Mutations in a minibinder designed against a peptidyl-prolyl isomerase

The target is a peptidyl-prolyl cis-trans isomerase from Marinilabiliaceae.

Target sequence: MKNTLLIILTLALALGSCKKEESVMEKDDKTIQKYLDSNDITTAIKDPSGVYIQHIKEGTGESPILSDNIKVKYELYNLPSDTRVPQTDDPITFKLSELILGWQIGIPYMKKGGAAYLYVPSSYAYRDGKVLKFKITLIDF

Starting minibinder sequence: NGEPMTEEEMWAVAESAWEQLKRLLAALRALGPDAEGFIRATVADEDLNPLFYVLVPVSAEDSDEDVYRAILEGIRYREPELAEAMERFLESL

The two are predicted to dock like this:
């Protein structure tokens, strides 16, 4: 049996003003780049979406897919202030496909037991203008 | 854990992605020179179960080639052989 892959493209239009989403994406990307530069971070991978992934610890084995339930611990920070948003430190299990787009894009870069920072433009988070940094430990899936 | 895709199969997938992209970007441009959106490239198995996707912001001003390259770079981390086939396909144009 073959491991056949398919690529399916879809287009989503920017609602209302097309320039508004592009402008927000550019601003958010500059926020992330300034943060990385200010902290001498040179190892972050920029995904074509504009999400950045900085591995802290490589995991092992395969990466999760969208249909997986993932067990994680995470910390959330607003950028550029680097202010931590309070939340539980306990591990939580989520279905990956139900999470914010920034996690759906970034977590498939990780492997079991790994840890990474995800730098997420506001369009892929809560769409409230806040650029976010997540520290994610991928415990299991 | 089946057999890997052949070069011929990967080429067909690369070609299909290119043809889909051309149609979608043409549709975007038809809305006007200021039109913007997102291309979502979903990599799926043969049963259409989504494995991962690449999301690329696009505008009417972007070239087909630049967007295709952004897509293949997003695929490269998970499926480097498929991304290589996409790059070879793009170079053949």
């Amino acid at each position: 049996m073959k491991n056949t892959l398919l690529i399916i493209l879809t287009l989503a239009l920017a609602l209302g003003s097309c320039k508004k989403e592009e402008s927000v994406m550019e601003k958010d990307d500059k926020t992330i780049q300034k943060y990385l530069d200010s902290n001498d971070i040179t190892t972050a991978i920029k995904d074509p979406s504009g999400v950045y992934i900085q591995h802290i610890k490589e995991g092992t084995g395969e990466s999760p897919i969208l249909s997986d339930n993932i067990k994680v611990k995470y910390e959330l920070y607003n950028l550029p202030s680097d202010t931590r948003v309070p939340q539980t430190d306990d591990p939580i299990t989520f279905k990956l496909s139900e999470l914010i787009l920034g996690w759906q894009i970034g977590i498939p870069y990780m492997k079991k037991g790994g840890a990474a920072y995800l730098y997420v433009p506001s369009s892929y988070a809560y769409r409230d203008g806040k650029v976010l940094k997540f520290k994610i430990t991928l415990i299991d899936f | 854990n089946g057999e890997p895709m052949t070069e011929e199969e990967m080429w067909a997938v690369a070609e299909s992605a290119w043809e889909q992209l051309k149609r979608l970007l043409a549709a975007l441009r038809a809305l006007g020179p200021d039109a913007e959106g997102f291309i979502r490239a979903t990599v799926a198995d043969e049963d259409l179960n989504p494995l991962f996707y690449v999301l690329v912001p696009v505008s009417a001003e972007d070239s087909d080639e630049d967007v295709y390259r952004a897509i293949l770079e997003g695929i490269r981390y998970r499926e480097p052989e498929l991304a290589e086939a996409m790059e070879r396909f793009l170079e053949s144009l």

All structures described here are computer models of the binder with its target, and every outcome is a prediction drawn from them, not a measurement.

The first trial makes L28H in the binder's first helix, where Leu28 only grazes the target's Leu11 and Leu13. The mutation is computed to be about neutral. His28 rests against Leu11, while elsewhere the binder's Tyr53 loses a hydrogen bond to the target's Gln104. The leucine seems to contribute little that histidine cannot supply, and the starting design is retained.

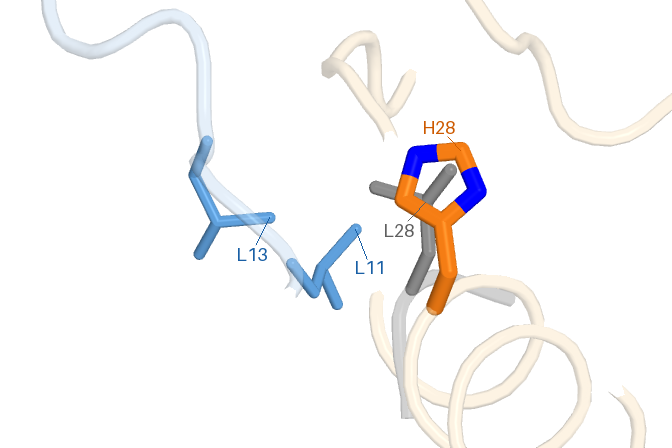
L28H beside the target's Leu11 and Leu13, with the old side chain in gray, the new one in orange and target residues in blue. Dashes in these pictures mark polar contacts in a single prediction; some don't hold up in repeat predictions, and the text doesn't count them.

E36H changes the binder's first strand. Glu36 forms a backbone hydrogen bond with the target's Ala14 and lies against the target's Glu22, a like charge. The calculation shows no clear preference. His36 keeps the backbone bond, touches Cys18 and hydrogen bonds to Glu22. Removing a repulsion might seem useful, but these charges may be too exposed to water to matter much. Glu36 stays.

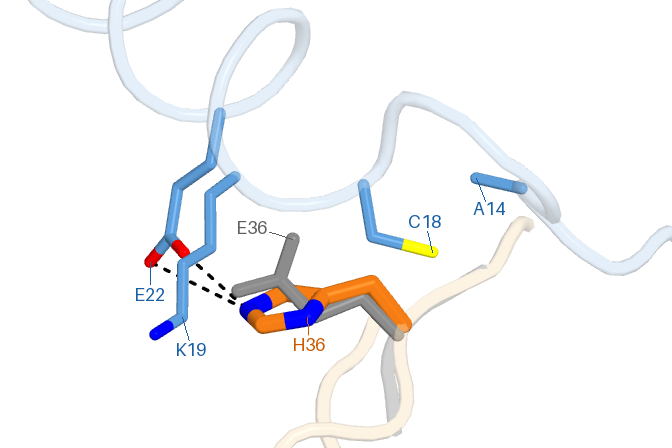
E36H with the target's Ala14, Cys18, Lys19 and Glu22.

E79D shortens an acidic residue in the loop after the binder's second helix, where Glu79 leans on the target's Leu5. Affinity is expected to stay about the same. Asp79 hardly reaches Leu5, which suggests that this contact is of minor value. The mutation is not kept.

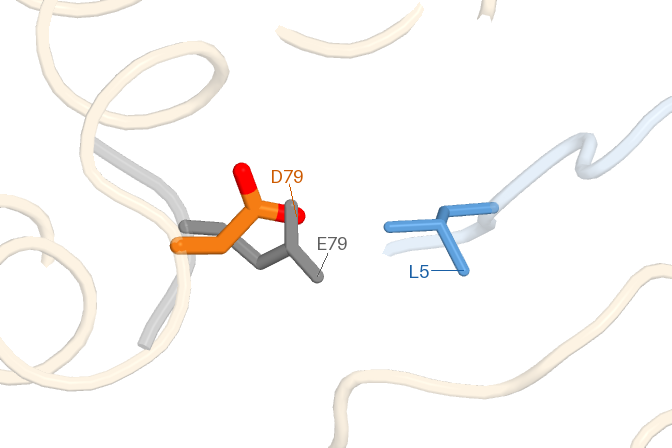
E79D next to the target's Leu5.

The next trial, A17L, enlarges a residue in the binder's first helix that touches the target's Ile7. It is expected to enhance affinity. Leu17 reaches both Ile7 and Leu9, which project from the same face of a target strand. Covering more of this nonpolar surface probably outweighs the contacts lost elsewhere, with the target's Leu11, Pro48 and Gln104. This variant becomes the best design so far.

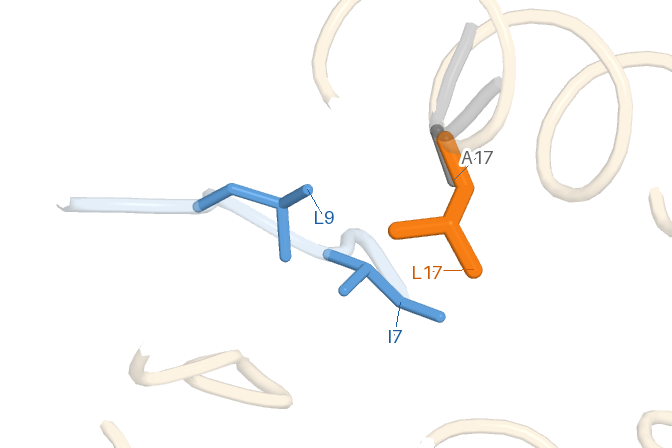
A17L with the target's Ile7 and Leu9.

E3L alters the binder's N-terminal loop, where Glu3, in the current model, makes only a glancing contact with the target's Asn3. The mutation is computed to make little difference. Leu3 forms backbone hydrogen bonds with the target's Met1 and Asn3, but glutamate makes the same bonds in the starting model. Such pairing needs no particular side chain, and Glu3 remains.

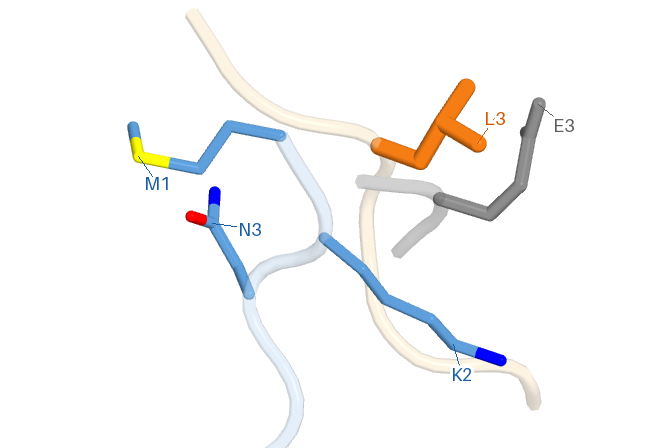
E3L alongside the target's Met1, Lys2 and Asn3.

V56F places an aromatic ring on the binder's second strand, where Val56 just brushes the target's Pro48. The calculation strongly disfavors it. No reliable binding arrangement emerges, so there are no new contacts to interpret. The ring may crowd the interface or disturb the binder's own fold, since a residue that makes little contact need not have room to grow. Val56 is retained.

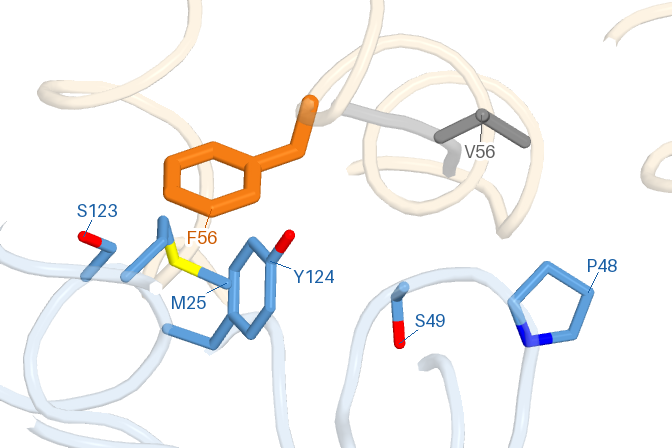
V56F, laid onto the earlier design's pose, with the target's Met25, Pro48, Ser49, Ser123 and Tyr124.

Y77E falls in the binder's second helix. Tyr77 lies against the target's Ile45 and Tyr109 and hydrogen bonds to its His55. The mutation is expected to hurt greatly, and the model cannot place the variant on the target with confidence. Tyrosine offers a broad ring to the nonpolar neighbors and a hydroxyl to the histidine. Glutamate probably fails because it removes the ring and brings a charge to that surface. Tyr77 stays.

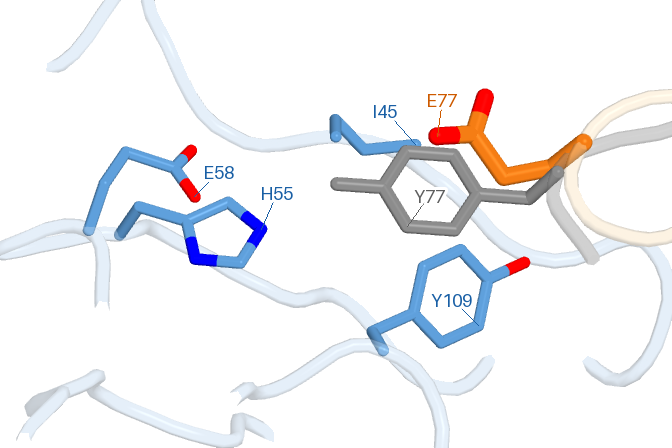
Y77E with the target's Ile45, His55, Glu58 and Tyr109.

One trial combines F38W and A44G, both on the binder's first strand. Phe38 makes a backbone hydrogen bond with the target's Ala12 and touches its Tyr124, while Ala44 pairs with the backbone of its Leu6. Together the mutations are computed to be favorable. Both backbone bonds survive, and Trp38 adds contact with Ala14 and a hydrogen bond to Tyr124. Near Gly44, the binder's Val43 now meets the target's Ile7, and its Leu48 meets Leu6. The larger indole may fill its site better, or glycine may let the strand settle, but the trial cannot separate these effects. Both mutations are carried forward.

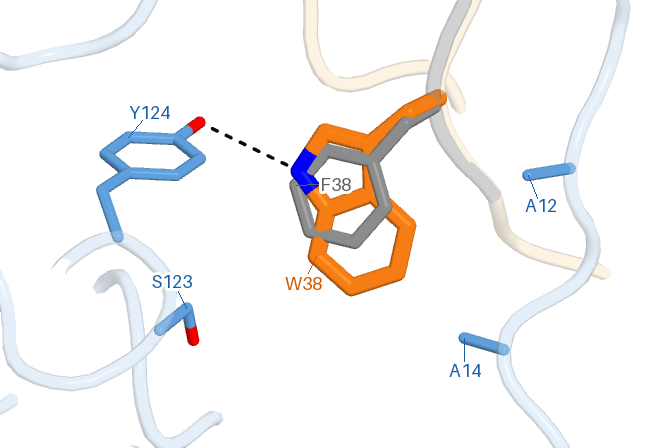
F38W with the target's Ala12, Ala14, Ser123 and Tyr124.

T42W adds bulk to the same binder strand, where Thr42 pairs with the backbone of the target's Ile8. It is expected neither to help nor to hurt appreciably. Trp42 preserves the pairing and lies across Leu6 and Ile8, but the binder's Leu48 loses its hold on Leu6 and several other contacts shift. The ring may largely trade one interaction for another, and it is not adopted.

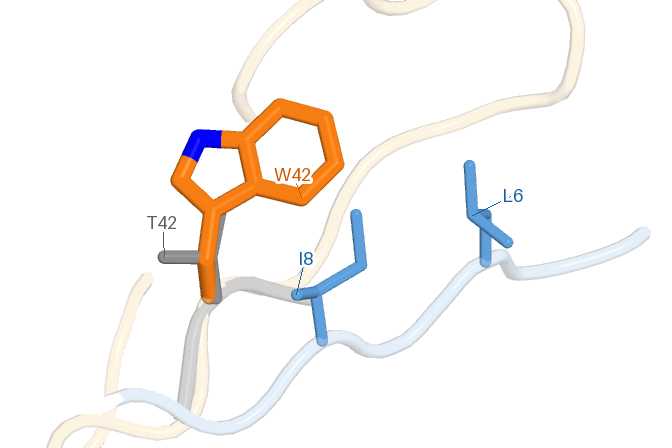
T42W over the target's Leu6 and Ile8.

Y53F removes a hydroxyl from the binder's second strand. In the best design so far, Tyr53 touches only the target's Leu66. The mutation is favored by the calculation. Phe53 sits among Leu66, Leu101, Gln104 and Ile105, and the binder's neighboring Val54 regains contact with the target's Pro48. Without a polar tip to accommodate, the ring can probably settle further into this mostly hydrophobic pocket. Phe53 is carried forward.

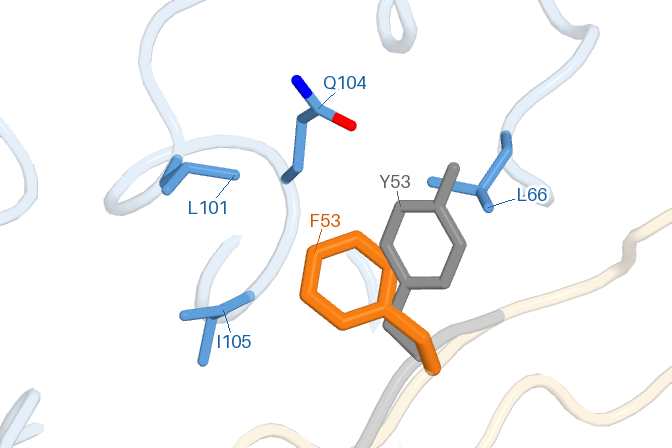
Y53F with the target's Leu66, Leu101, Gln104 and Ile105.

L24Q puts a polar side chain in the binder's first helix, where Leu24 rests on the target's Leu9, Thr10 and Leu11. The mutation is expected to help. Gln24 only skims those residues, however, and the binder's Ile71 loses contact with Leu9. The contacts do not explain the predicted gain. Gln24 joins the best design so far.

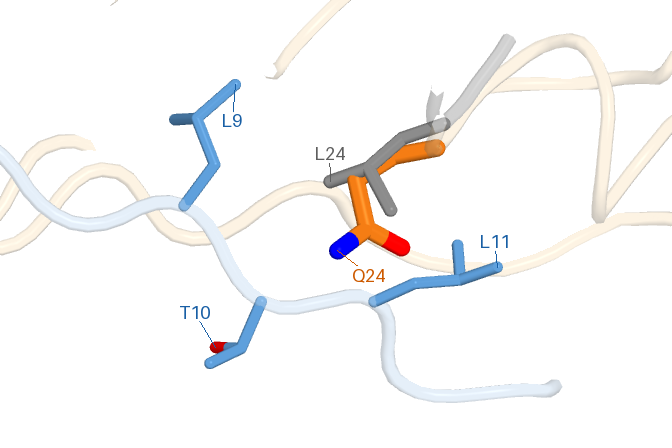
L24Q beside the target's Leu9, Thr10 and Leu11.

E9A and L17D are then tried together in the binder's first helix. Glu9 forms a salt bridge with the target's Lys2, and Leu17 covers its Ile7 and Leu9. The pair is expected to reduce affinity. Ala9 has no lasting contact with the target, and Asp17 touches Ile7 but no longer Leu9. Losing the salt bridge and setting a carboxylate against a nonpolar surface could each be costly, though their shares are unknown. Neither mutation is kept.

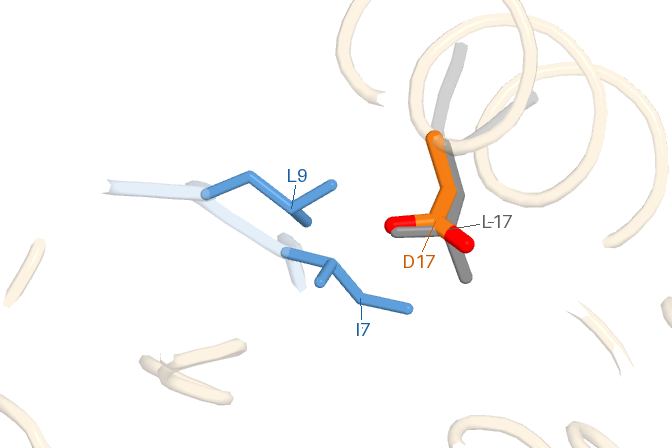
L17D with the target's Ile7 and Leu9.

Another trial pairs N1E, at the binder's N-terminus, with L28R in its first helix. Asn1 has only slight contact with the target's Met1 and Asn3, as does Leu28 with its Leu11 and Leu13. The combination is computed to be highly unfavorable. Glu1 remains peripheral, Arg28 lies on Leu11, and the binder's Val43 loses the target's Ile7. A charge beside the target's leucines may be tolerated less well than histidine was, but these modest changes do not account for so large an effect, and neither mutation can be singled out. Both are discarded.

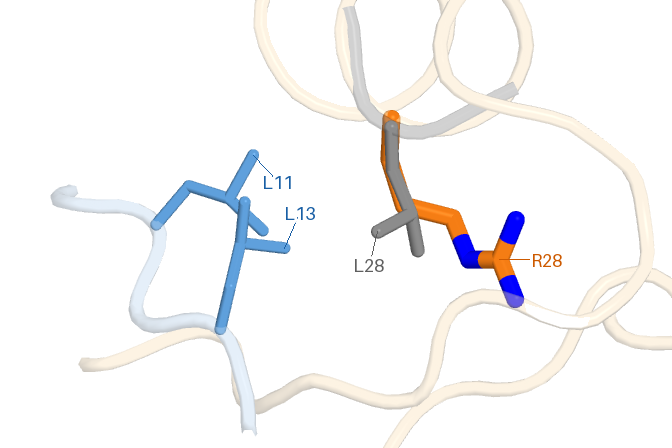
L28R near the target's Leu11 and Leu13.

F53Y restores the hydroxyl to the binder's Phe53, which contacts the target's Leu66, Leu101, Gln104 and Ile105. The mutation is expected to reduce affinity sharply. Tyr53 gains a hydrogen bond to Gln104 and keeps Leu66 and Ile105, but no longer reaches Leu101. In agreement with the earlier Y53F trial, a close nonpolar fit appears to be worth more here than a hydrogen bond. Phe53 stays.

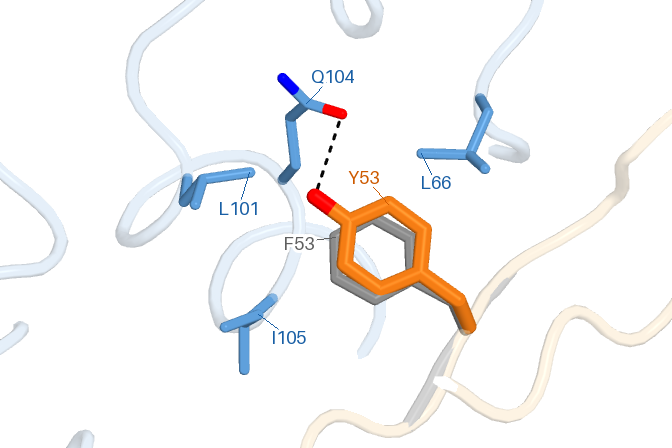
F53Y with the target's Leu66, Leu101, Gln104 and Ile105.

M5Y changes the binder's N-terminal loop, where Met5 lies along the target's Thr4 and Leu5. It is strongly disfavored by the calculation. Tyr5 turns to Asn3 and Thr4, hydrogen bonding to their backbone and leaving Leu5. The binder's Gly2 and Glu3 lose their backbone bonds to Asn3, and its Val43 also loses Leu5. The rigid ring seems to pull the loop out of place while uncovering the leucine, and Met5 is retained.

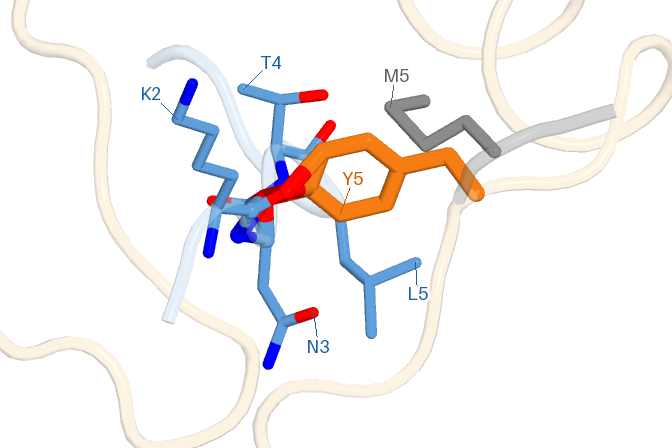
M5Y with the target's Lys2, Asn3, Thr4 and Leu5.

M5E replaces the same binder methionine, again in contact with the target's Thr4 and Leu5, with an acidic residue. This is computed to be unfavorable. Glu5 keeps Thr4 and hydrogen bonds to the backbone of Leu5, but gives up packing against it, and the binder's Glu3 loses its pairing with the target's Met1 and Asn3. Both replacements suggest that methionine's flexible, nonpolar chain covers Leu5 while letting the neighboring backbones pair. Met5 again remains.

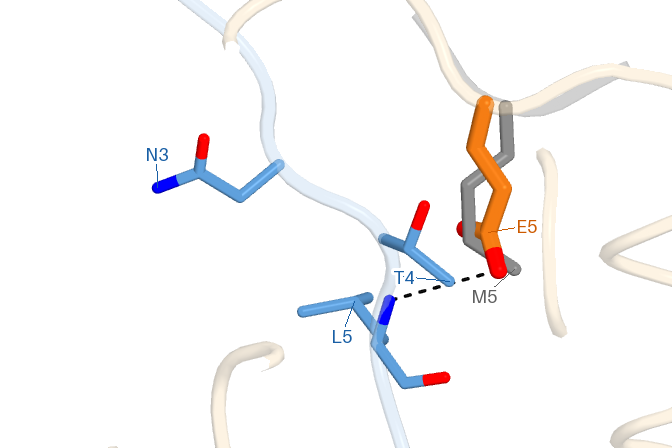
M5E with the target's Asn3, Thr4 and Leu5.

L17W enlarges the binder's Leu17, which spans the target's Ile7 and Leu9. The mutation is expected to hurt severely. The model finds no trustworthy complex, so the cause is uncertain, but the indole is plausibly too large for the space between the binder's helix and the target's strand. Leu17 is kept.

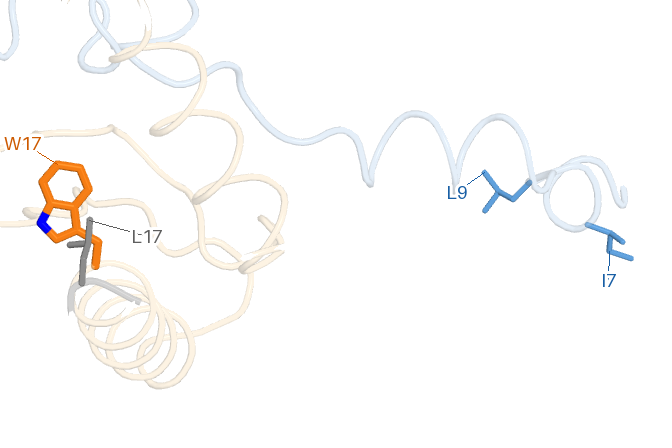
L17W with the target's Ile7 and Leu9.

The best design overall carries A17L, L24Q, F38W, A44G and Y53F. It is computed to be far more favorable than the starting design, and its interface is modeled with confidence.

Final minibinder sequence: NGEPMTEEEMWAVAESLWEQLKRQLAALRALGPDAEGWIRATVGDEDLNPLFFVLVPVSAEDSDEDVYRAILEGIRYREPELAEAMERFLESL

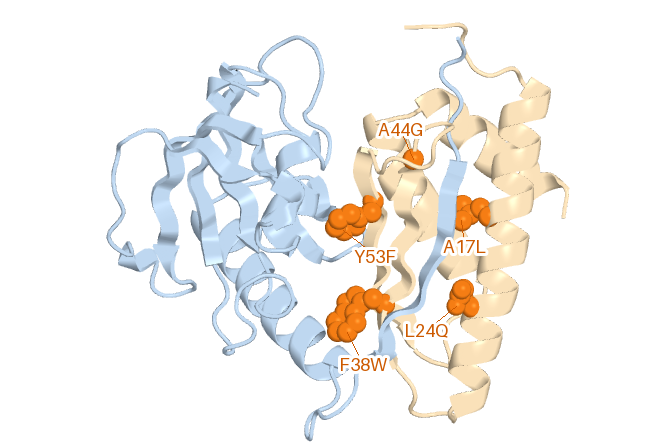
The whole final complex, with the target in pale blue, the binder in pale orange and the side chains that differ from the start as orange spheres.

For this target, the predictions favor a binder that pairs its backbone with the target's N-terminal stretch, from Met1 to Ala14, and covers the nonpolar side chains there with residues of matching size. Binder position 17 prefers leucine over Ile7 and Leu9, with alanine apparently too small and tryptophan too large. Position 5 prefers methionine against Leu5. Trp38 beside the target's Tyr124 and Gly44 on the pairing strand are favored as a combination, and glutamine is preferred to leucine at position 24 for reasons the contacts leave open.

On the target's folded body, the predictions favor phenylalanine at binder position 53, in the pocket of Leu66, Leu101, Gln104 and Ile105, and tyrosine at position 77, against Ile45, Tyr109 and His55. They argue against a hydroxyl on the ring at 53, a bulky ring at 56, glutamate at 77, and tyrosine or glutamate at 5, as well as the charge-altering pairs E9A with L17D and N1E with L28R. The replacements tried at 3, 36, 42 and 79 make little predicted difference. An added hydrogen bond is not expected to help when it comes at the expense of nonpolar fit or backbone pairing.